# Reading an antibody interface on a LysR-type regulator

The surface to be covered is a mixed one. Acidic and basic side chains stand close together on its helices, with greasy and small polar residues between them and a short loop alongside. It belongs to a LysR domain-containing putative transcriptional regulator from Enterobacteriaceae, a family of DNA-binding proteins that control genes. The binder is an antibody Fv, with heavy-chain residues marked H: and light-chain residues L:. Numbers run sequentially along each chain shown, not by an antibody scheme.

Structures and outcomes alike were computed, not measured: each complex was predicted, then judged at its binding interface.

Target sequence: MINSNRPIINLDLELLRTFVAVADRKTFSAAAETICRTQSAVSQQMQRLEQLVGKELFIRHGCNKLLTEYGFQLLRYARKILDFNDEACQTLIFNHCTSLGIAQKIVSCKSTKLSPW

Starting design: VH: EVKLQQSGAELVKPGASVKLSCTASGFDLYYNVVHWVKQRPGQGLEWIGRIRTYTRSTKYDPKFQGKATITVDMYSNIAYLRLTSLTSEDTAVYYCGRNELGGEGFLWGAGTTVTVSS VL: DIELTQSPSSVPVTLGESVSISCRSSTSLLLLSGLSFLYWFLQRPGQSPQLLIYYVSNRYSGVSDRFSGSGSGTDFTLRISRVEAGDFGVYYCLQLSYPPSTFGSGTKLEIK

Folding the sequences together gives this model.
Amino acid sequence: MINSNRPIINLDLELLRTFVAVADRKTFSAAAETICRTQSAVSQQMQRLEQLVGKELFIRHGCNKLLTEYGFQLLRYARKILDFNDEACQTLIFNHCTSLGIAQKIVSCKSTKLSPW
Amino acid sequence: EVKLQQSGAELVKPGASVKLSCTASGFDLYYNVVHWVKQRPGQGLEWIGRIRTYTRSTKYDPKFQGKATITVDMYSNIAYLRLTSLTSEDTAVYYCGRNELGGEGFLWGAGTTVTVSS
Amino acid sequence: DIELTQSPSSVPVTLGESVSISCRSSTSLLLLSGLSFLYWFLQRPGQSPQLLIYYVSNRYSGVSDRFSGSGSGTDFTLRISRVEAGDFGVYYCLQLSYPPSTFGSGTKLEIK
């Protein structure tokens, strides 16, 4: 008899953004350019995400990172989660807050010294 | 130079399908919203739909539901518009346009003329 | 669907005059963020549209300060001062606040 008393798992949106970028760009270095991160940071985030979900999300195929079956399933959910988050932020964030615009500036490889707000 | 390069003119027969392309040059389509817009000869602009490139989320004007399909290829940095079951009412110039997710700016392509003739 | 009603449908203008173009929305475009996703474009004959104004009143980079946008909620105005030859064409408003996004019917700015 299996007991389902597992702790609640919260997926970090930043990990999901990195994951989607890797899935779309097929290498950690190309994803890093897309999201204004170092390749080392991308690799660490993907290790953290795999640890969190308890499954391998990528397999190596030459220089490329291909998704596992679990990776493809997570990708579908990750896209929906990001879409809802970004729609909510676009609709509800007050004042000069363009959280999508701030995220866009980070993704466009602006200096990491910039405040989120 | 930042621009959207659209594919060349299309002459097609009624009932056929066509796939139009919109290639981003000088910037990455990632974290953008790409729109498609129709303009029949001598008429105004009609919004067809849009895609959030990184989530693949689409929205369409109900008039184009089932007529138009918007997709992206993020490896090639291209957005596509597929039109099916073409009729003479589909003869128009089709524009792609993009804005950043925050809604700043709006960049237009030069348009692709589609002519449907028997 | 949100309707955008532009007026006038056409307006003859002499070079050097000022003109205002109206765009009225059937529903408020103001989001709780404080933004309204209202855009103004100019389409010159035989050309693709070009952006003039976004967020109701923000002039796009490279656009002459002779163009200004104003308004809120449901009523929006594009003002063009000291009209030049390059200003003739059709002006469109667009809302992106609520899908399906919609264009206004257009206002043609013409000589005389």

In the starting design, H:Asp28, H:Arg52 and H:Arg56 formed salt bridges with target Arg25, Asp83 and Asp24. H:Tyr30 lay among target Ala21, Asp24 and Thr34, while the first light-chain loop met target Gln90, Thr91 and Leu92. Each candidate below altered the best design so far, which at first was this one.

## Candidate 1: threonine in place of H:Asp28, aspartate in place of H:Tyr54, glutamine in place of H:Arg56

H:Asp28 was paired with target Arg25, and H:Arg56 with target Asp24, although close to the like-charged Arg79. H:Tyr54 hydrogen-bonded to target Asp86 and, through its backbone, to Arg79.

Predicted affinity fell sharply, and the starting design stayed in place. The new contacts could not be modelled with confidence. One likely reason is charge: the candidate gave up the acid facing Arg25 and set a new one near Asp86.

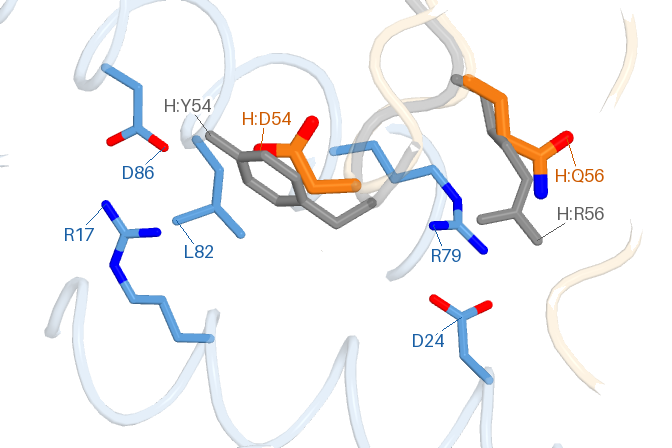
Aspartate in place of H:Tyr54 and glutamine in place of H:Arg56, laid onto the earlier design's pose near target Asp24, Arg79 and Asp86, with old side chains gray, new ones orange and target residues blue. Only one of the repeated predictions is pictured each time, with dashes for its possible hydrogen bonds; only those that persist from model to model count as bonds in the text.

## Candidate 2: glutamine in place of H:Tyr31, arginine in place of L:Leu31

Both old residues sat at the edge of the interface. H:Tyr31 only grazed target Arg17 and Ile35, and L:Leu31 did much the same at Gln90 and Thr91.

Predicted affinity again dropped a long way, so neither change was kept. The model gave no reliable placement for either new side chain. Both changes added polarity, which may have hurt, but such slight starting contacts do not explain so large a fall.

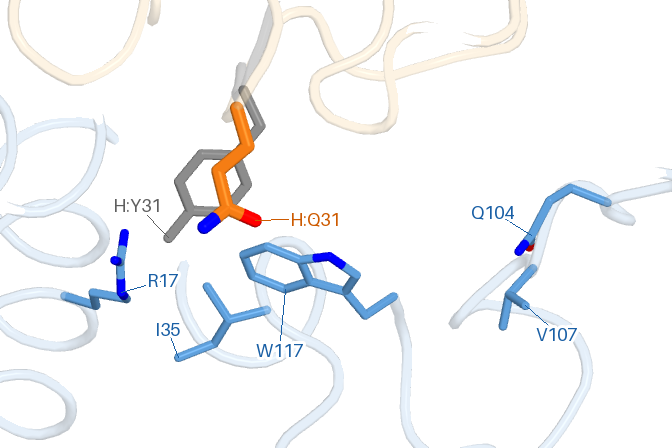
Glutamine in place of H:Tyr31, with target Arg17, Ile35, Gln104, Val107 and Trp117.

## Candidate 3: methionine in place of L:Leu32, isoleucine in place of L:Ser33

L:Leu32 rested against target Leu92. Its neighbor L:Ser33 shared a hydrogen bond with target Thr91, backbone to backbone.

The result was a plain fall in predicted affinity, and the best design so far was unchanged. The new contacts were uncertain. Isoleucine is bulkier than serine and may have crowded this loop, though the pair cannot be separated.

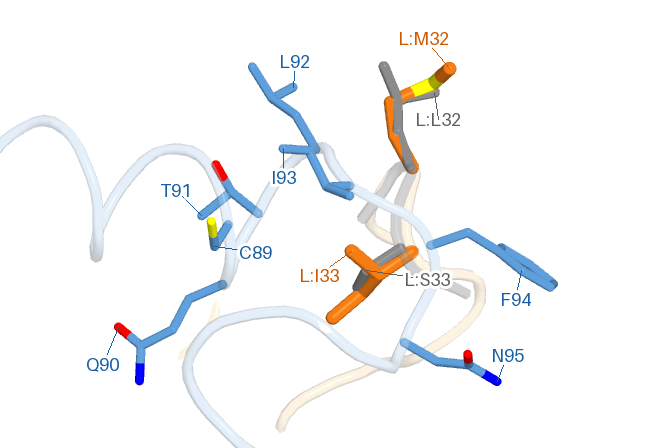
Methionine in place of L:Leu32 and isoleucine in place of L:Ser33, with target Gln90, Thr91, Leu92 and Phe94 among the residues drawn.

## Candidate 4: lysine in place of H:Tyr30, tyrosine in place of H:Arg52

H:Tyr30 touched target Ala21, Asp24 and Thr34, and its side chain hydrogen-bonded to the backbone of Ala21. H:Arg52 held target Asp83 in a salt bridge.

This candidate fared far worse in predicted affinity and was set aside. Neither replacement could be placed confidently. Tyrosine carries no positive charge to offer Asp83, which probably contributed.

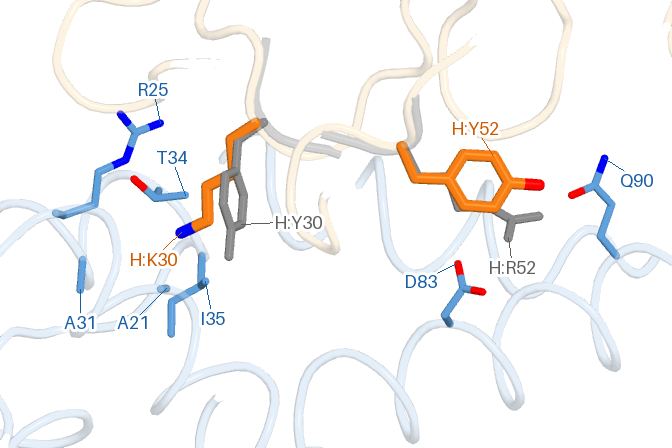
Lysine in place of H:Tyr30 and tyrosine in place of H:Arg52, laid onto the earlier design's pose near target Ala21, Thr34 and Asp83.

## Candidate 5: tryptophan in place of H:Tyr30, isoleucine in place of H:Tyr31, lysine in place of H:Arg52

The same heavy-chain region changed again, but here position 52 kept its positive charge. The old residues were the ones already met: H:Tyr30 beside Ala21, H:Tyr31 at the margin, and H:Arg52 paired with Asp83.

Even so, predicted affinity fell by a large amount, and nothing was carried forward. No trustworthy contacts emerged. Tryptophan is larger than tyrosine and may not have fitted, but the three changes came together and any of them could be at fault.

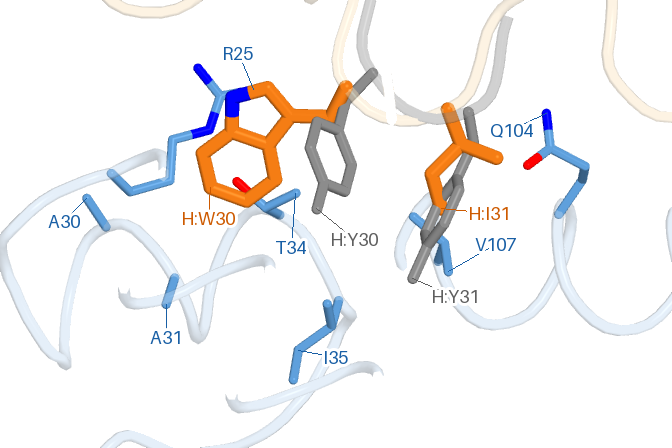
Tryptophan in place of H:Tyr30 and isoleucine in place of H:Tyr31, laid onto the earlier design's pose near target Arg25, Thr34, Ile35 and Val107.

## Candidate 6: tyrosine in place of L:Asn58

L:Asn58, in the second light-chain loop, made no lasting contact with the target. Would a large aromatic residue find one?

Predicted affinity barely moved, and the best design so far kept its asparagine. The tyrosine made no steady contact either, which fits the flat result.

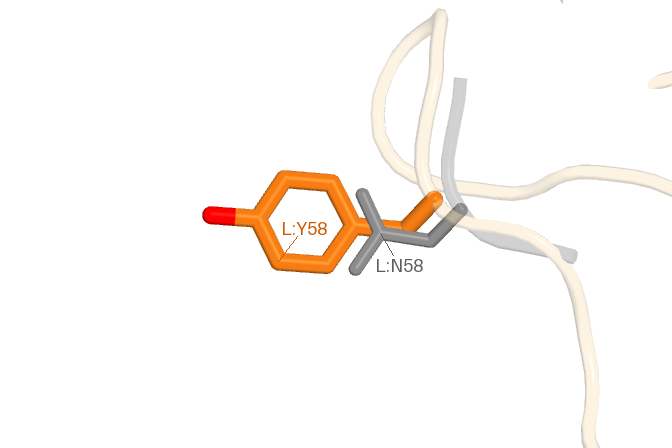
Tyrosine in place of L:Asn58, with no target residue close enough to be drawn.

## Candidate 7: tyrosine in place of H:Arg52, phenylalanine in place of L:Ser33

H:Arg52 still paired with target Asp83, and L:Ser33 still met Thr91 backbone to backbone.

Predicted affinity fell steeply, and both original residues stayed. The new contacts were not resolved with confidence. Loss of the positive charge opposite Asp83 is again a plausible cause, though the bulky phenylalanine may share the blame.

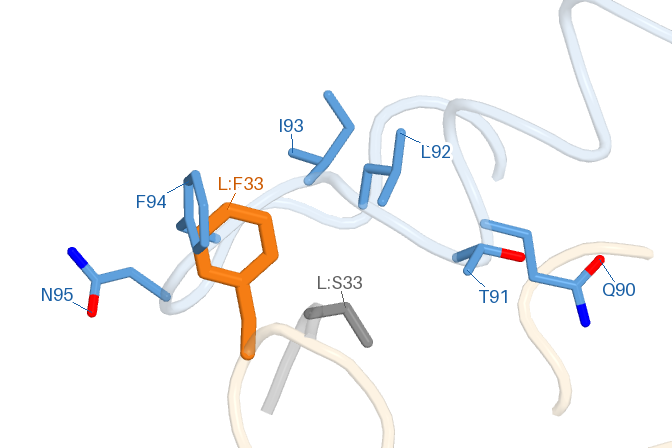
Phenylalanine in place of L:Ser33, laid onto the earlier design's pose near target Gln90, Thr91, Leu92 and Phe94.

## Candidate 8: serine in place of H:Thr55, glutamine in place of H:Arg56, arginine in place of L:Tyr98

H:Thr55 hydrogen-bonded to target Asp83 and also touched Arg79 and Leu82. H:Arg56 bridged to Asp24 while lying against Arg79. L:Tyr98 had no steady contact.

Predicted affinity stayed about level, and the changes were not adopted. Serine kept the hydrogen bond to Asp83 but touched less. Glutamine still lay against Arg79 without the salt bridge, and L:Arg98 reached nothing. At position 56, losing an attraction to Asp24 and a repulsion from Arg79 may have roughly cancelled.

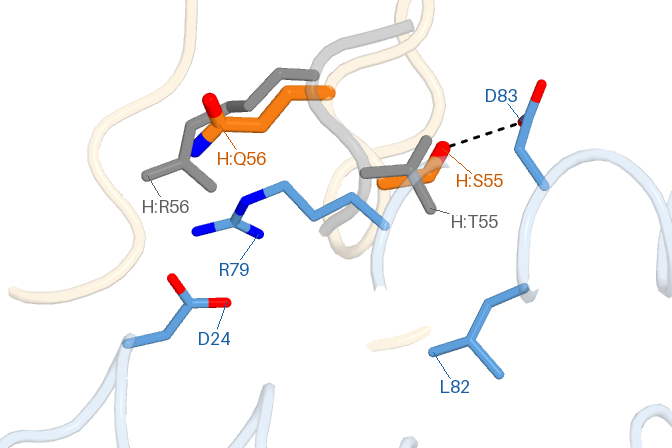
Serine in place of H:Thr55 and glutamine in place of H:Arg56, with target Asp24, Arg79, Leu82 and Asp83.

## Candidate 9: phenylalanine in place of H:Tyr30

This single change removed only a hydroxyl group, and with it the side-chain hydrogen bond to the backbone of target Ala21.

Predicted affinity rose, and H:Phe30 was carried forward. The ring now touched target Val20, Ala21, Thr34 and Ile35. Elsewhere, H:Asp28 gained a hydrogen bond to Thr34, and H:Tyr54 came to rest against Asp86. A less polar ring probably suited the greasy neighbors here.

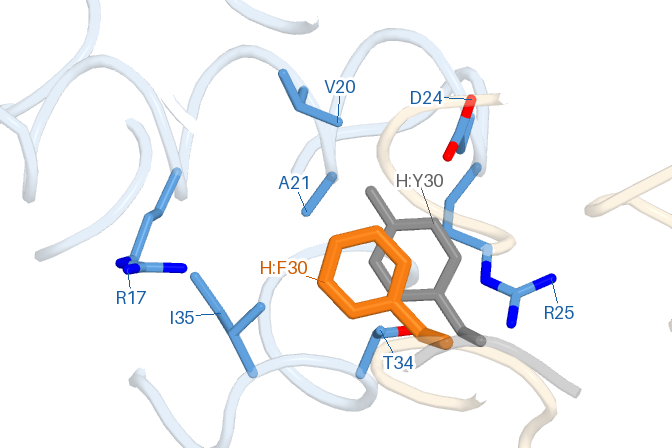
Phenylalanine in place of H:Tyr30, with target Val20, Ala21, Thr34 and Ile35 among the residues drawn.

## Candidate 10: phenylalanine in place of H:Glu100, tyrosine in place of H:Glu104, isoleucine in place of L:Leu35

H:Glu100, in the third heavy-chain loop, just brushed target Ala103. H:Glu104 and L:Leu35 had no steady contact.

Predicted affinity rose again, and all three changes joined the best design so far. H:Phe100 now lay against target Ala103 and Ile106, and L:Ile35 against Phe94, while H:Tyr104 still touched nothing steadily. Nearby, H:Leu101 reached Ser99, and the side chain of L:Ser33 hydrogen-bonded to the backbone of Thr91. A greasy ring probably suits Ala103 and Ile106 better than an acid does, but the trio was never split.

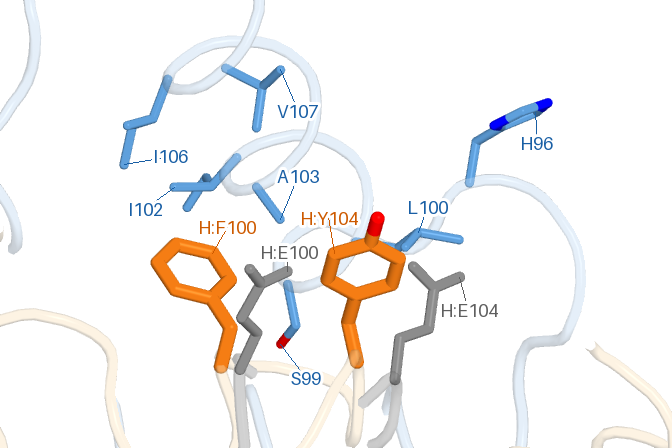
Phenylalanine in place of H:Glu100 and tyrosine in place of H:Glu104, with target Ser99, Ala103, Ile106 and Val107 among the residues drawn.

## Candidate 11: phenylalanine in place of H:Gly102, tyrosine in place of L:Asn58

H:Gly102 made only a passing contact with target Gln90. L:Asn58 was still idle, and its tyrosine replacement returned here in new company.

Predicted affinity rose, and both changes were kept. H:Phe102 touched target Asp86, Gln90, Phe94, Ser99 and Ile102, and L:Tyr58 now met His96 and Leu100. H:Asp28 switched its salt bridge from Arg25 to Lys110, and H:Arg52 added one with Glu87. Glycine has no side chain to offer, so the new ring is a likely contributor, though the pair shares the credit.

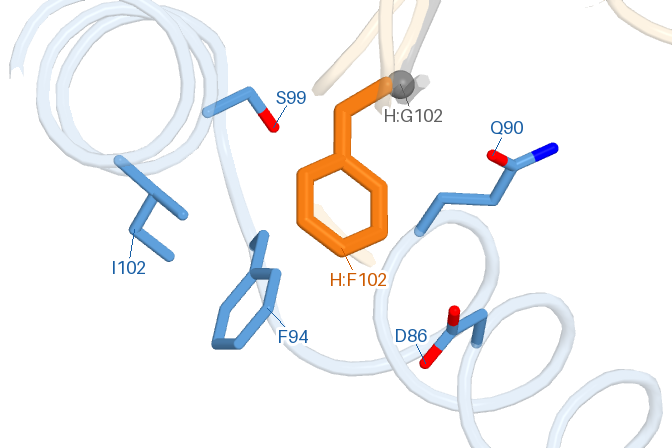
Phenylalanine in place of H:Gly102, with target Asp86, Gln90, Phe94, Ser99 and Ile102.

## Candidate 12: valine in place of H:Thr55

H:Thr55 touched target Leu82 and Asp83 and hydrogen-bonded to Asp83, a bond valine's side chain cannot make.

Predicted affinity was essentially unchanged, and threonine stayed. Valine touched Arg79, Leu82 and Asp83, but the hydrogen bond was gone, as was the one from the backbone of H:Tyr54 to Arg79. Valine is close to threonine in size, so the contact it preserved may have offset those losses.

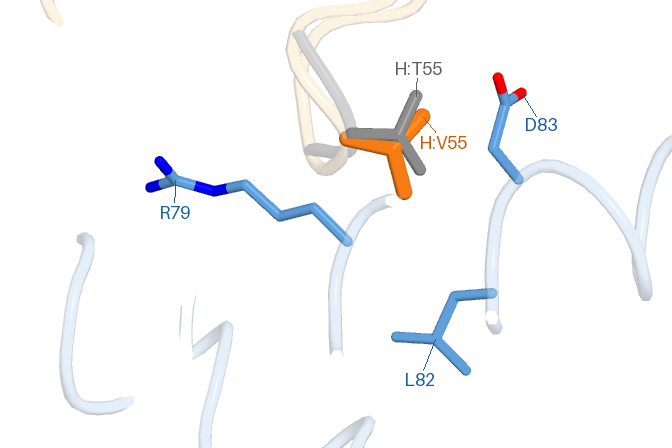
Valine in place of H:Thr55, with target Arg79, Leu82 and Asp83.

## Candidate 13: leucine in place of H:Arg56, lysine in place of L:Ile35

H:Arg56 still bridged to target Asp24 beside Arg79. L:Ile35 now lay against Asn95 and His96.

Predicted affinity fell, and both changes were dropped. Leucine touched only Arg79, and lysine only Phe94. H:Asp28 went back from Lys110 to Arg25, and H:Phe102 lost Phe94 but gained Cys89. Putting a charge where a greasy side chain had sat may have cost something, but the two changes cannot be told apart.

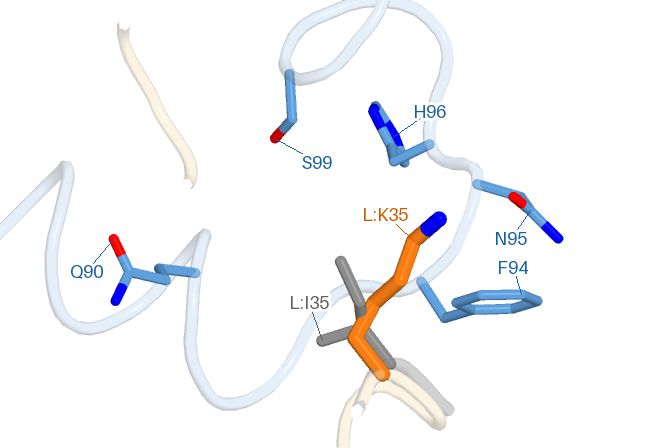
Lysine in place of L:Ile35, with target Gln90, Phe94, Asn95 and His96 among the residues drawn.

## Candidate 14: tyrosine in place of H:Phe30

This change restored the original residue in an interface that had since altered around it. H:Phe30 touched target Val20, Ala21, Asp24, Thr34 and Ile35.

Predicted affinity held about steady, and phenylalanine stayed. Tyrosine regained its side-chain hydrogen bond to the backbone of Ala21 but lost contact with Ile35, and those two effects may have balanced.

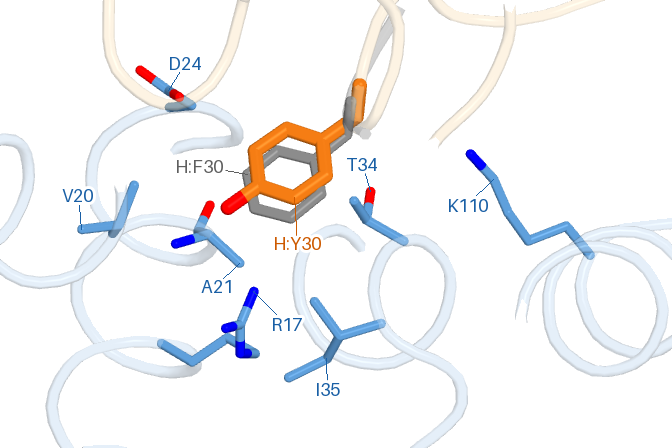
Tyrosine in place of H:Phe30, with target Val20, Ala21, Asp24, Thr34 and Ile35 among the residues drawn.

## The best design overall

The best design was the one reached with candidate 11. It carries H:Phe30, H:Phe100, H:Phe102, H:Tyr104, L:Ile35 and L:Tyr58, and its predicted affinity is far above that of the starting design.

Final design: VH: EVKLQQSGAELVKPGASVKLSCTASGFDLFYNVVHWVKQRPGQGLEWIGRIRTYTRSTKYDPKFQGKATITVDMYSNIAYLRLTSLTSEDTAVYYCGRNFLFGYGFLWGAGTTVTVSS VL: DIELTQSPSSVPVTLGESVSISCRSSTSLLLLSGISFLYWFLQRPGQSPQLLIYYVSYRYSGVSDRFSGSGSGTDFTLRISRVEAGDFGVYYCLQLSYPPSTFGSGTKLEIK

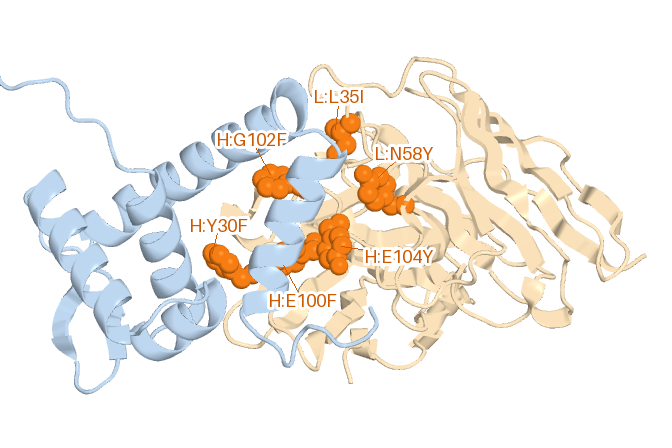
The whole final complex, with the target pale blue, the binder pale orange and the side chains that differ from the start shown as orange spheres.

## What this target wants from a binder

The predictions favor a charged rim around an aromatic center. On the rim, they favor arginine at H:52, facing target Asp83 and Glu87. Every candidate that replaced it fell sharply, even with lysine, though always alongside other changes. Aspartate at H:28 and tyrosine at H:54 also look worth keeping, but they were altered only together. Position H:56 is more forgiving: glutamine was tolerated in one combination, while leucine appeared in a candidate that did worse. At H:55, threonine, serine and valine came out about equal.

In the center, the predictions favor aromatic rings at H:100 and H:102, which reach target Ala103, Ile106, Gln90 and Phe94. In the final model H:Tyr104 also touches Leu100, Ala103 and Gln104. At H:30, phenylalanine helped early, yet tyrosine later matched it; lysine and tryptophan appeared only in candidates that fell sharply.

On the light chain, a small serine at L:33 is the safer choice, since both bulkier replacements came in candidates that lost ground. A greasy residue at L:35 looks preferable to lysine, with the same caution. Tyrosine at L:58 did nothing alone but made contact once H:Phe102 was present, a reminder that a change's value can depend on its surroundings. Above all, the predictions advise against giving up the positive charge near Asp83, or adding bulk to the tight first light-chain loop.